Client: The target is a BLUF domain-containing protein from Breoghania, with this sequence: MGLYQICYRSQIHDHVLHGDMDAEIERTTTRLRRLNRLNGITGALILTDTHIFQLIEGRVETIEDALECAAQDPRHHSIEILSRKAVEYRLFHDSWLYFADLRMDTDRDLPADIAAVMPNPATASVSDVLGLMGHVSGDLAEGHLTNELMLI

The starting design is a minibinder of 65 residues: SEELIERIEALIERLANSPGASEEVRERLRDGILRALMRLVYGVDDKADPMLTEVERFFDYIDSQ

Co-folded model of the target and the binder:
């Protein structure tokens, strides 16, 4: 039924970056997972050293309200909408919030999808970011993702 | 505020299990509660929303019947 998807990137505010990031991550992911479950939202949050990428999917009214709240969230700024469209299937089927912390992989070889985003998170293309989302969604979403992402 | 978030979660759960209102009224109240929770989780608000008080008064009325 009316399934909608928004993907955005934003820059983490300096005061958050210089604070206790691990505590902030734990609190935020815990609260977002619960909020998303109650609202029927699925998606992912990907954290880099300077930016976040979030994909959310659910009913159109709910997703638009979530985006409006995210735009007012003081923990980040410079929000850029990368994708905003109706979709047929959820990318993150059964995941209220898939969380990936890419700050932790700085000393390892990166898959091509991740390597395309990590050096330049501020300027990564929509295709690179959605490819990254597809990579982190795992096997469960691969069939749905391949069809949806290739059409974007 | 953790205490406010817990209060909101309790209201949502109670509303979902309440037989005392039309589906339209329940859906409207649920949407209002969830928007209030959304604002708190995203750091937009840090205090109680008037909608939460309205929902609590609704349950007080239902319980008194």
């Amino acid at each position: 039924m009316g399934l909608y998807q928004i993907c955005y990137r934003s820059q983490i505010h300096d005061h958050v970056l210089h604070g206790d990031m691990d505590a902030e991550i734990e609190r935020t992911t815990t609260r977002l997972r619960r909020l998303n479950r109650l609202n029927g939202i699925t998606g992912a949050l990907i954290l880099t050293d300077t930016h976040i990428f979030q994909l959310i999917e659910g009913r159109v009214e709910t997703i638009e309200d979530a985006l409006e709240c995210a735009a007012q969230d003081p923990r980040h700024h410079s929000i850029e909408i990368l994708s905003r469209k109706a979709v047929e299937y959820r990318l993150f089927h059964d995941s209220w919030l898939y969380f990936a912390d890419l700050r932790m992989d700085t000393d390892r070889d990166l898959p091509a999808d991740i390597a395309a985003v990590m050096p330049n998170p501020a300027t990564a293309s929509v295709s690179d970011v959605l490819g990254l989302m597809g990579h982190v969604s795992g096997d469960l979403a691969e069939g749905h993702l391949t069809n949806e992402l290739m059409l974007i | 505020s953790e205490e406010l978030i817990e209060r909101i979660e309790a209201l949502i759960e109670r509303l979902a299990n309440s037989p005392g209102a039309s589906e339209e009224v329940r859906e409207r109240l649920r949407d209002g509660i969830l928007r209030a929770l959304m604002r708190l989780v995203y750091g937009v608000d840090d205090k109680a929303d008037p909608m939460l008080t309205e929902v609590e008064r609704f349950f007080d009325y239902i319980d008194s019947q």

Where do the two meet?

Consultant: Mostly on a helical surface of the target, where L32, L35, L38, A66, C69 and A70 form a hydrophobic patch bordered by R31, R34, N39, D65, Q72 and R75. The binder's second helix lays L34, L37, M38, V41 and Y42 across it. From its first helix, E2 and E9 form salt bridges with the target's R31 and R34, respectively. The structures and all effects on binding are computed, so take them as plausible estimates rather than measurements.

Client: I'll call the best design so far the parent. What does E to K at position 27, in the binder's second helix, do?

Consultant: It ranks about level with the parent. Neither side chain keeps up a contact with the target, which probably explains why reversing the charge matters so little. The starting design remains the parent.

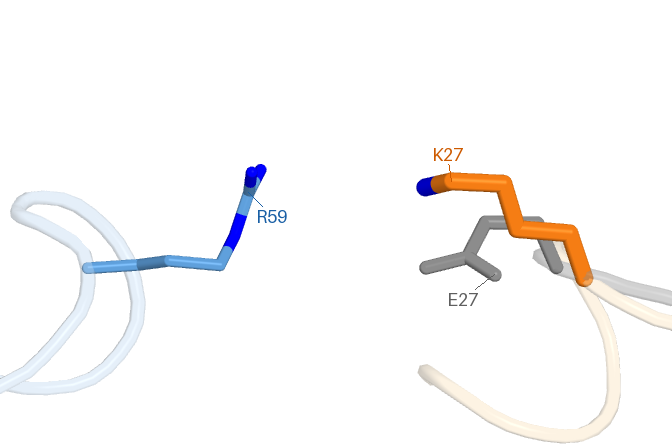
E to K at position 27 is shown with target R59, with the old side chain in gray, the new one in orange and the target in blue. Each close-up shows one of several predicted models, with close polar atoms joined by dashes; the text follows the consensus of the predictions, so the two can differ.

Client: What about E to R at position 2 together with Y to L at position 42?

Consultant: That design is predicted to bind far worse. In the parent, E2 pairs with target R31, and Y42 rests against target L32, L35, C69 and A70. The mutant cannot be placed reliably, so its contacts are unknown. Arginine could repel R31 and leucine could underfill the ring's space, but the two effects cannot be separated.

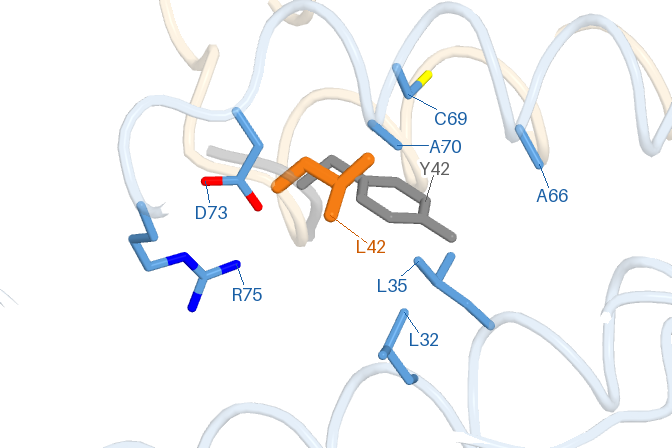
Y to L at position 42 is shown among target L32, L35, C69 and A70.

Client: And L to W at position 34, in the second helix?

Consultant: This is expected to reduce affinity. The binder's L34 fits against target L38 and N39, whereas tryptophan leaves the binding arrangement uncertain. Its broad, rigid rings may be a poor match for a spot that suits leucine.

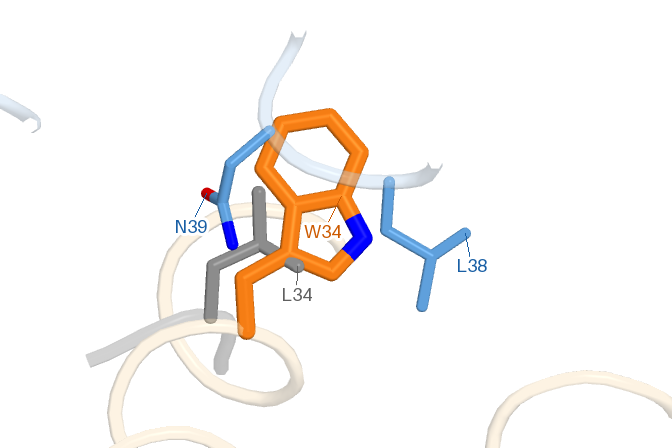
L to W at position 34 appears beside target L38 and N39.

Client: How does E to Q at position 2 fare?

Consultant: It ranks higher and becomes the parent. The salt bridge to target R31 gives way to a glancing contact from the neutral glutamine. Elsewhere, binder R39 gains a salt bridge to target D65 and contact with C69, and binder K47 gains a hydrogen bond to target Q72. Binder I12 leaves target L38, and binder V44 leaves target C69. The benefit may come from the binder settling differently, since the local change alone does not explain it.

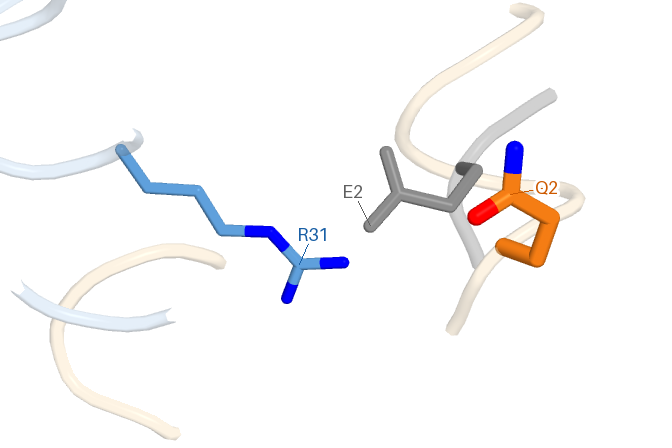
E to Q at position 2 is drawn with target R31.

Client: With Q2 in place, what happens with R to H at position 39, in the second helix?

Consultant: Predicted affinity drops sharply. The parent's R39 reaches target D65 and lies against C69, while the histidine design has no dependable placement. Histidine is shorter and mostly uncharged at neutral pH, so it probably cannot replace that salt bridge.

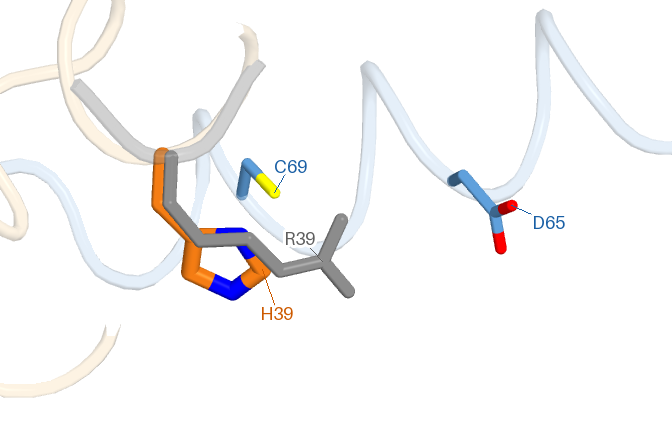
R to H at position 39 is shown with target D65 and C69.

Client: What about K to Q at position 47, in the third helix?

Consultant: The mutation is expected to enhance affinity, and it is carried forward. Both lysine and glutamine hydrogen-bond to target Q72, so the contacts offer no clear reason for the gain. They do suggest that this bond needs no positive charge.

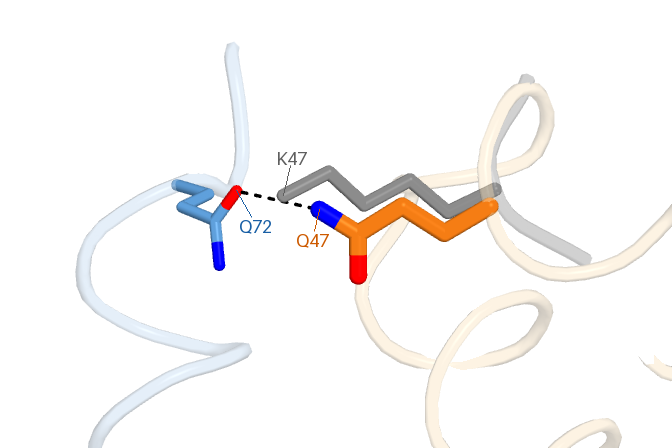
K to Q at position 47 appears with target Q72.

Client: Suppose that parent takes V to I at position 41 and Q to E at position 47?

Consultant: The pair ranks far lower. The parent's V41 nestles among target R31, L32 and L35, with a backbone hydrogen bond to R75, while its Q47 bonds to target Q72. The new contacts are too uncertain to describe. Isoleucine might crowd a snug site, or glutamate might bring an unfavorable charge, but neither is examined alone.

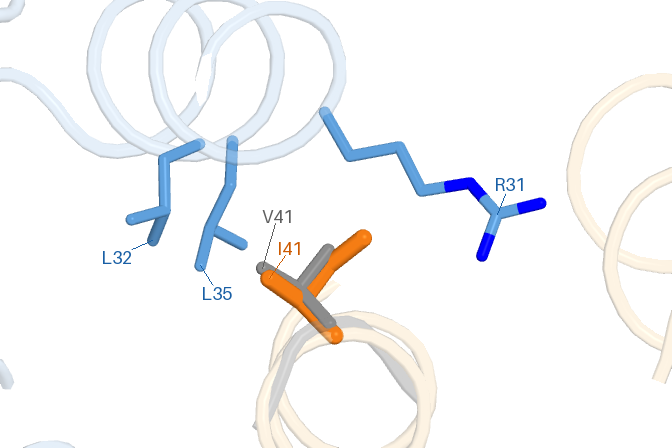
V to I at position 41 is drawn among target R31, L32 and L35.

Client: How about L to F at position 34?

Consultant: It is predicted to bind much worse. Phenylalanine touches target L38 and N39 just as leucine does, and binder M38 adds contact with target D65. No lost contact accounts for the drop, though a flat ring may fit less comfortably than a branched chain.

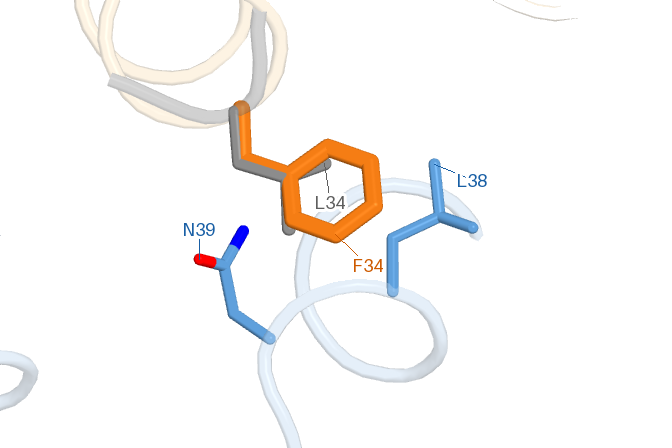
L to F at position 34 is shown beside target L38 and N39.

Client: And E to D at position 9, in the first helix, with Y to V at position 42?

Consultant: Together they are expected to reduce affinity greatly. In the parent, E9 pairs with target R34, and Y42 spans target L32, L35, A66, C69 and A70. No trustworthy arrangement emerges for the mutant. Valine plausibly covers too little of that surface, although this design cannot assign the loss to either mutation.

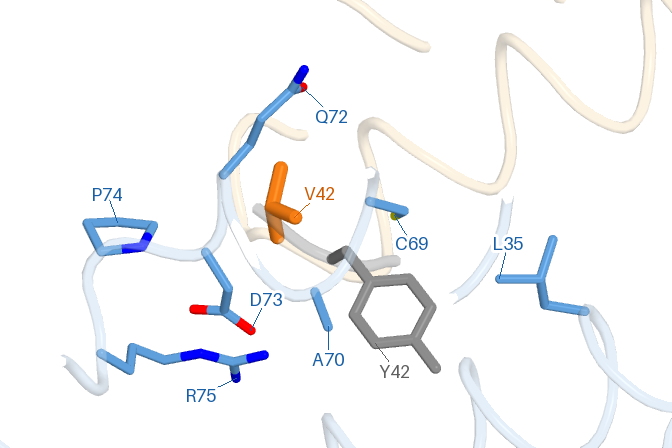
Y to V at position 42 appears with target residues including L35, C69, A70 and D73.

Client: What does L to A at position 34 do?

Consultant: That design ranks far below the parent. Alanine still touches target L38, but a backbone hydrogen bond replaces the packing against N39. Binder L37 and M38 pick up target R34 and D65, respectively, while binder Y42 loses target L32. Removing leucine's bulk seems to alter the fit further along the helix.

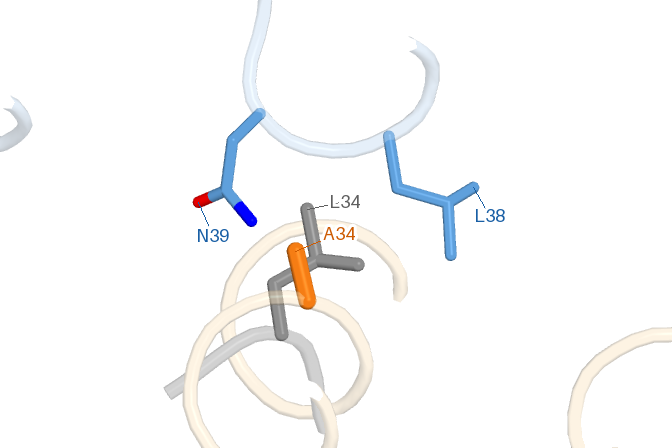
L to A at position 34 is drawn with target L38 and N39.

Client: And L to S at position 34?

Consultant: Serine is predicted to bind worse. It only grazes target L35, L38 and N39, and the contacts elsewhere shift as they do with alanine. Since both larger and smaller replacements rank lower, leucine's particular size and shape appear to matter. Why serine costs less than alanine is unclear.

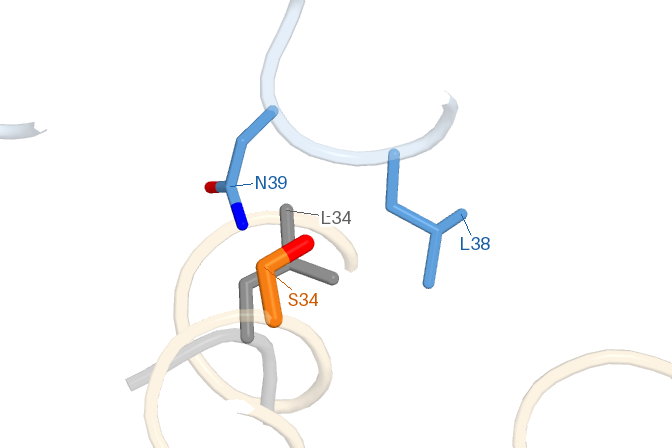
L to S at position 34 is shown with target L38 and N39.

Client: What does R to H at position 39 do now that the parent carries Q47?

Consultant: It again ranks far lower. This time the contacts can be read: histidine keeps target C69 but loses the salt bridge to D65. Added packing of binder E9 against target R34 and binder M38 against target D65 does not compensate. That supports a role for arginine's charge and reach.

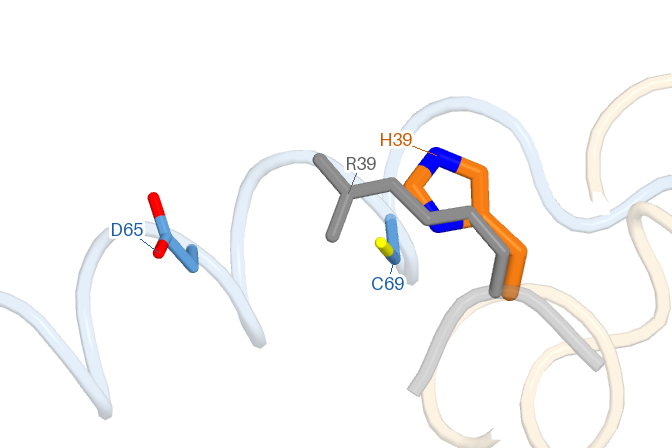
R to H at position 39 appears beside target D65 and C69.

Client: How does Y to F at position 42 compare?

Consultant: A large loss of affinity is expected. The ring keeps target L32, A66, C69 and A70 and trades L35 for D73, while binder M38 gains target D65. Phenylalanine lacks only tyrosine's hydroxyl, so that group may supply a polar interaction or help position the ring.

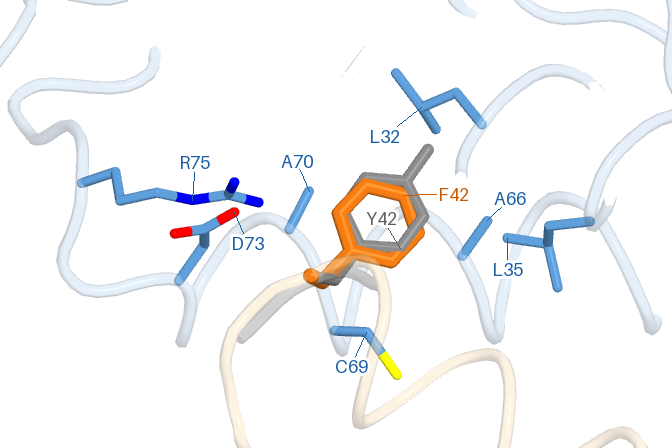
Y to F at position 42 is drawn among target L32, L35, A66, C69, A70 and D73.

Client: And Y to A at position 42?

Consultant: It too is predicted to bind far worse. Tyrosine's broad contact, from target L32 and L35 across to A66, C69 and A70, gives way to an uncertain placement. A lone methyl group presumably leaves most of that space empty.

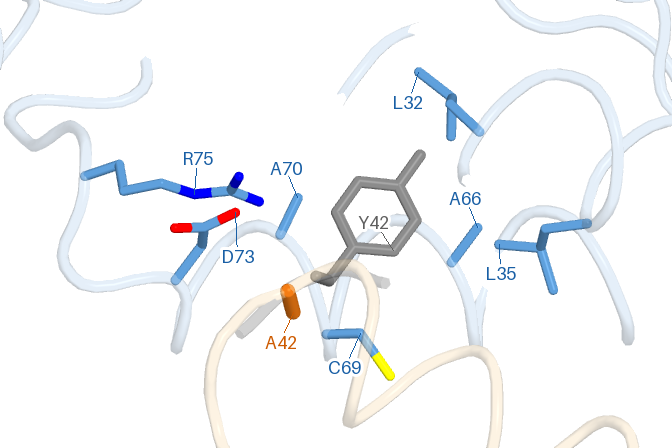
Y to A at position 42 is shown among target L32, L35, A66, C69 and A70.

Client: What about E to D at position 9 with L to F at position 37, in the second helix?

Consultant: This design is predicted to bind better, and both mutations join Q2 and Q47 in the parent. The shorter D9 preserves the salt bridge to target R34. Where binder L37 meets only target L35, F37 covers R34, L35 and L38, although binder Y42 loses its contact with L35. A ring can lie against both the leucines and arginine's hydrocarbon stem, which is a plausible source of the gain, but the credit belongs to the pair.

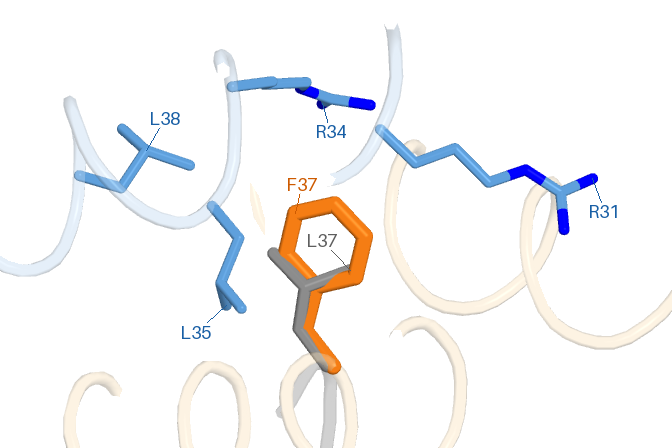
L to F at position 37 appears with target R31, R34, L35 and L38.

Client: From there, what follows from F to M at position 37 and D to Y at position 45?

Consultant: Predicted affinity is essentially unchanged, so the parent stays. Methionine reaches the same target R34, L35 and L38, and binder Y42 regains target L35. Position 45, in the third helix, has no lasting target contact with either side chain. A long, flexible hydrophobic residue may therefore serve at 37, though it is seen only in this combination.

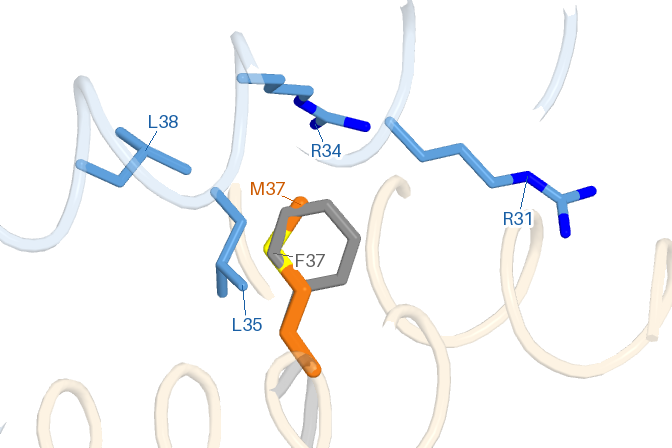
F to M at position 37 is drawn with target R31, R34, L35 and L38.

Client: And V to L at position 44, in the loop after the second helix?

Consultant: The two rank about equally, and valine is retained. Valine touches target Q72, and the longer leucine also reaches C69. The added contact brings no evident benefit.

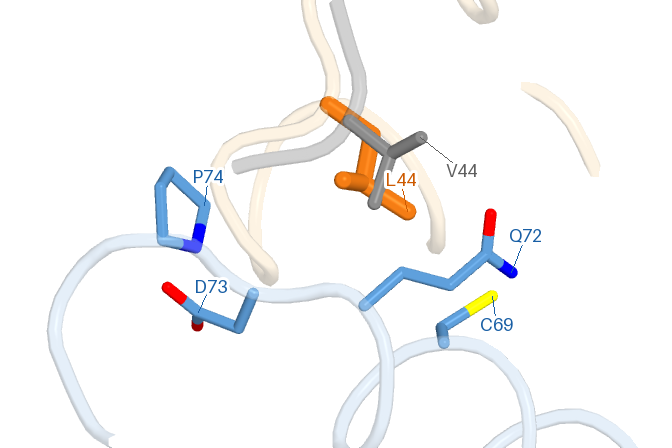
V to L at position 44 is shown with target C69, Q72, D73 and P74.

Client: What about V to F at position 41 with Y to F at position 42?

Consultant: That combination is expected to reduce affinity severely. The parent's V41 sits against target R31, L32 and L35 and keeps its backbone bond to R75. Its Y42 contacts target L32, A66, C69 and A70, and in this parent also hydrogen-bonds to Q54. The mutant's position on the target is unresolved. A ring at 41 may be too bulky, but losing the hydroxyl at 42 could be enough, given its cost alone in the earlier parent.

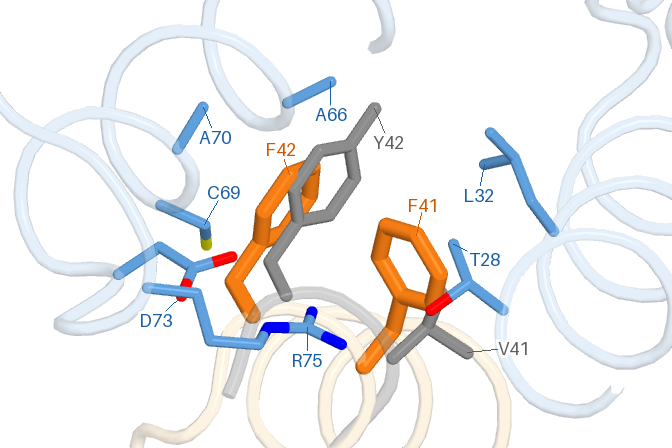
V to F at position 41 and Y to F at position 42 appear with target residues including T28, L32, C69 and R75.

Client: Which design comes out best overall?

Consultant: The one combining E to Q at position 2, E to D at position 9, L to F at position 37 and K to Q at position 47. It ranks far above the start, and its interface is predicted with confidence.

Its sequence is: SQELIERIDALIERLANSPGASEEVRERLRDGILRAFMRLVYGVDDQADPMLTEVERFFDYIDSQ

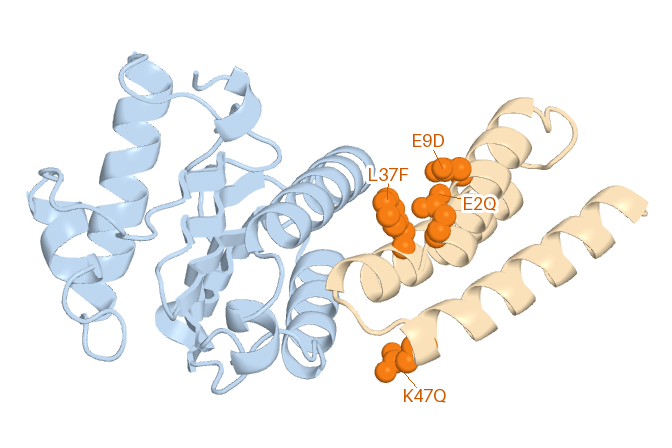
The whole final complex has the target in pale blue and the binder in pale orange, with side chains that differ from the start as orange spheres.

Client: So what does this target want from a binder?

Consultant: The predictions favor a closely fitted hydrophobic face on the binder's second helix. That means leucine at 34 against target L38 and N39, and tyrosine at 42, with its ring on the hydrophobic patch and its hydroxyl available for bonding, probably to target Q54. Binder M38 and V41 fill in around target L35, though neither is varied alone. At 37, phenylalanine or perhaps methionine covers target R34, L35 and L38.

Around that face, the favored design has arginines at 35 and 39 for target D65, an acidic residue at 9 for target R34, and binder R30 bonded to the backbone of target L38. Neutral glutamine is preferred to the starting charges at 2 and 47. Binder positions 27, 44 and 45 appear tolerant of the changes examined.

The predictions argue against aromatic or small residues at 34, histidine at 39 and replacing tyrosine at 42. Enlarging V41 also looks risky, although that evidence comes only from paired mutations.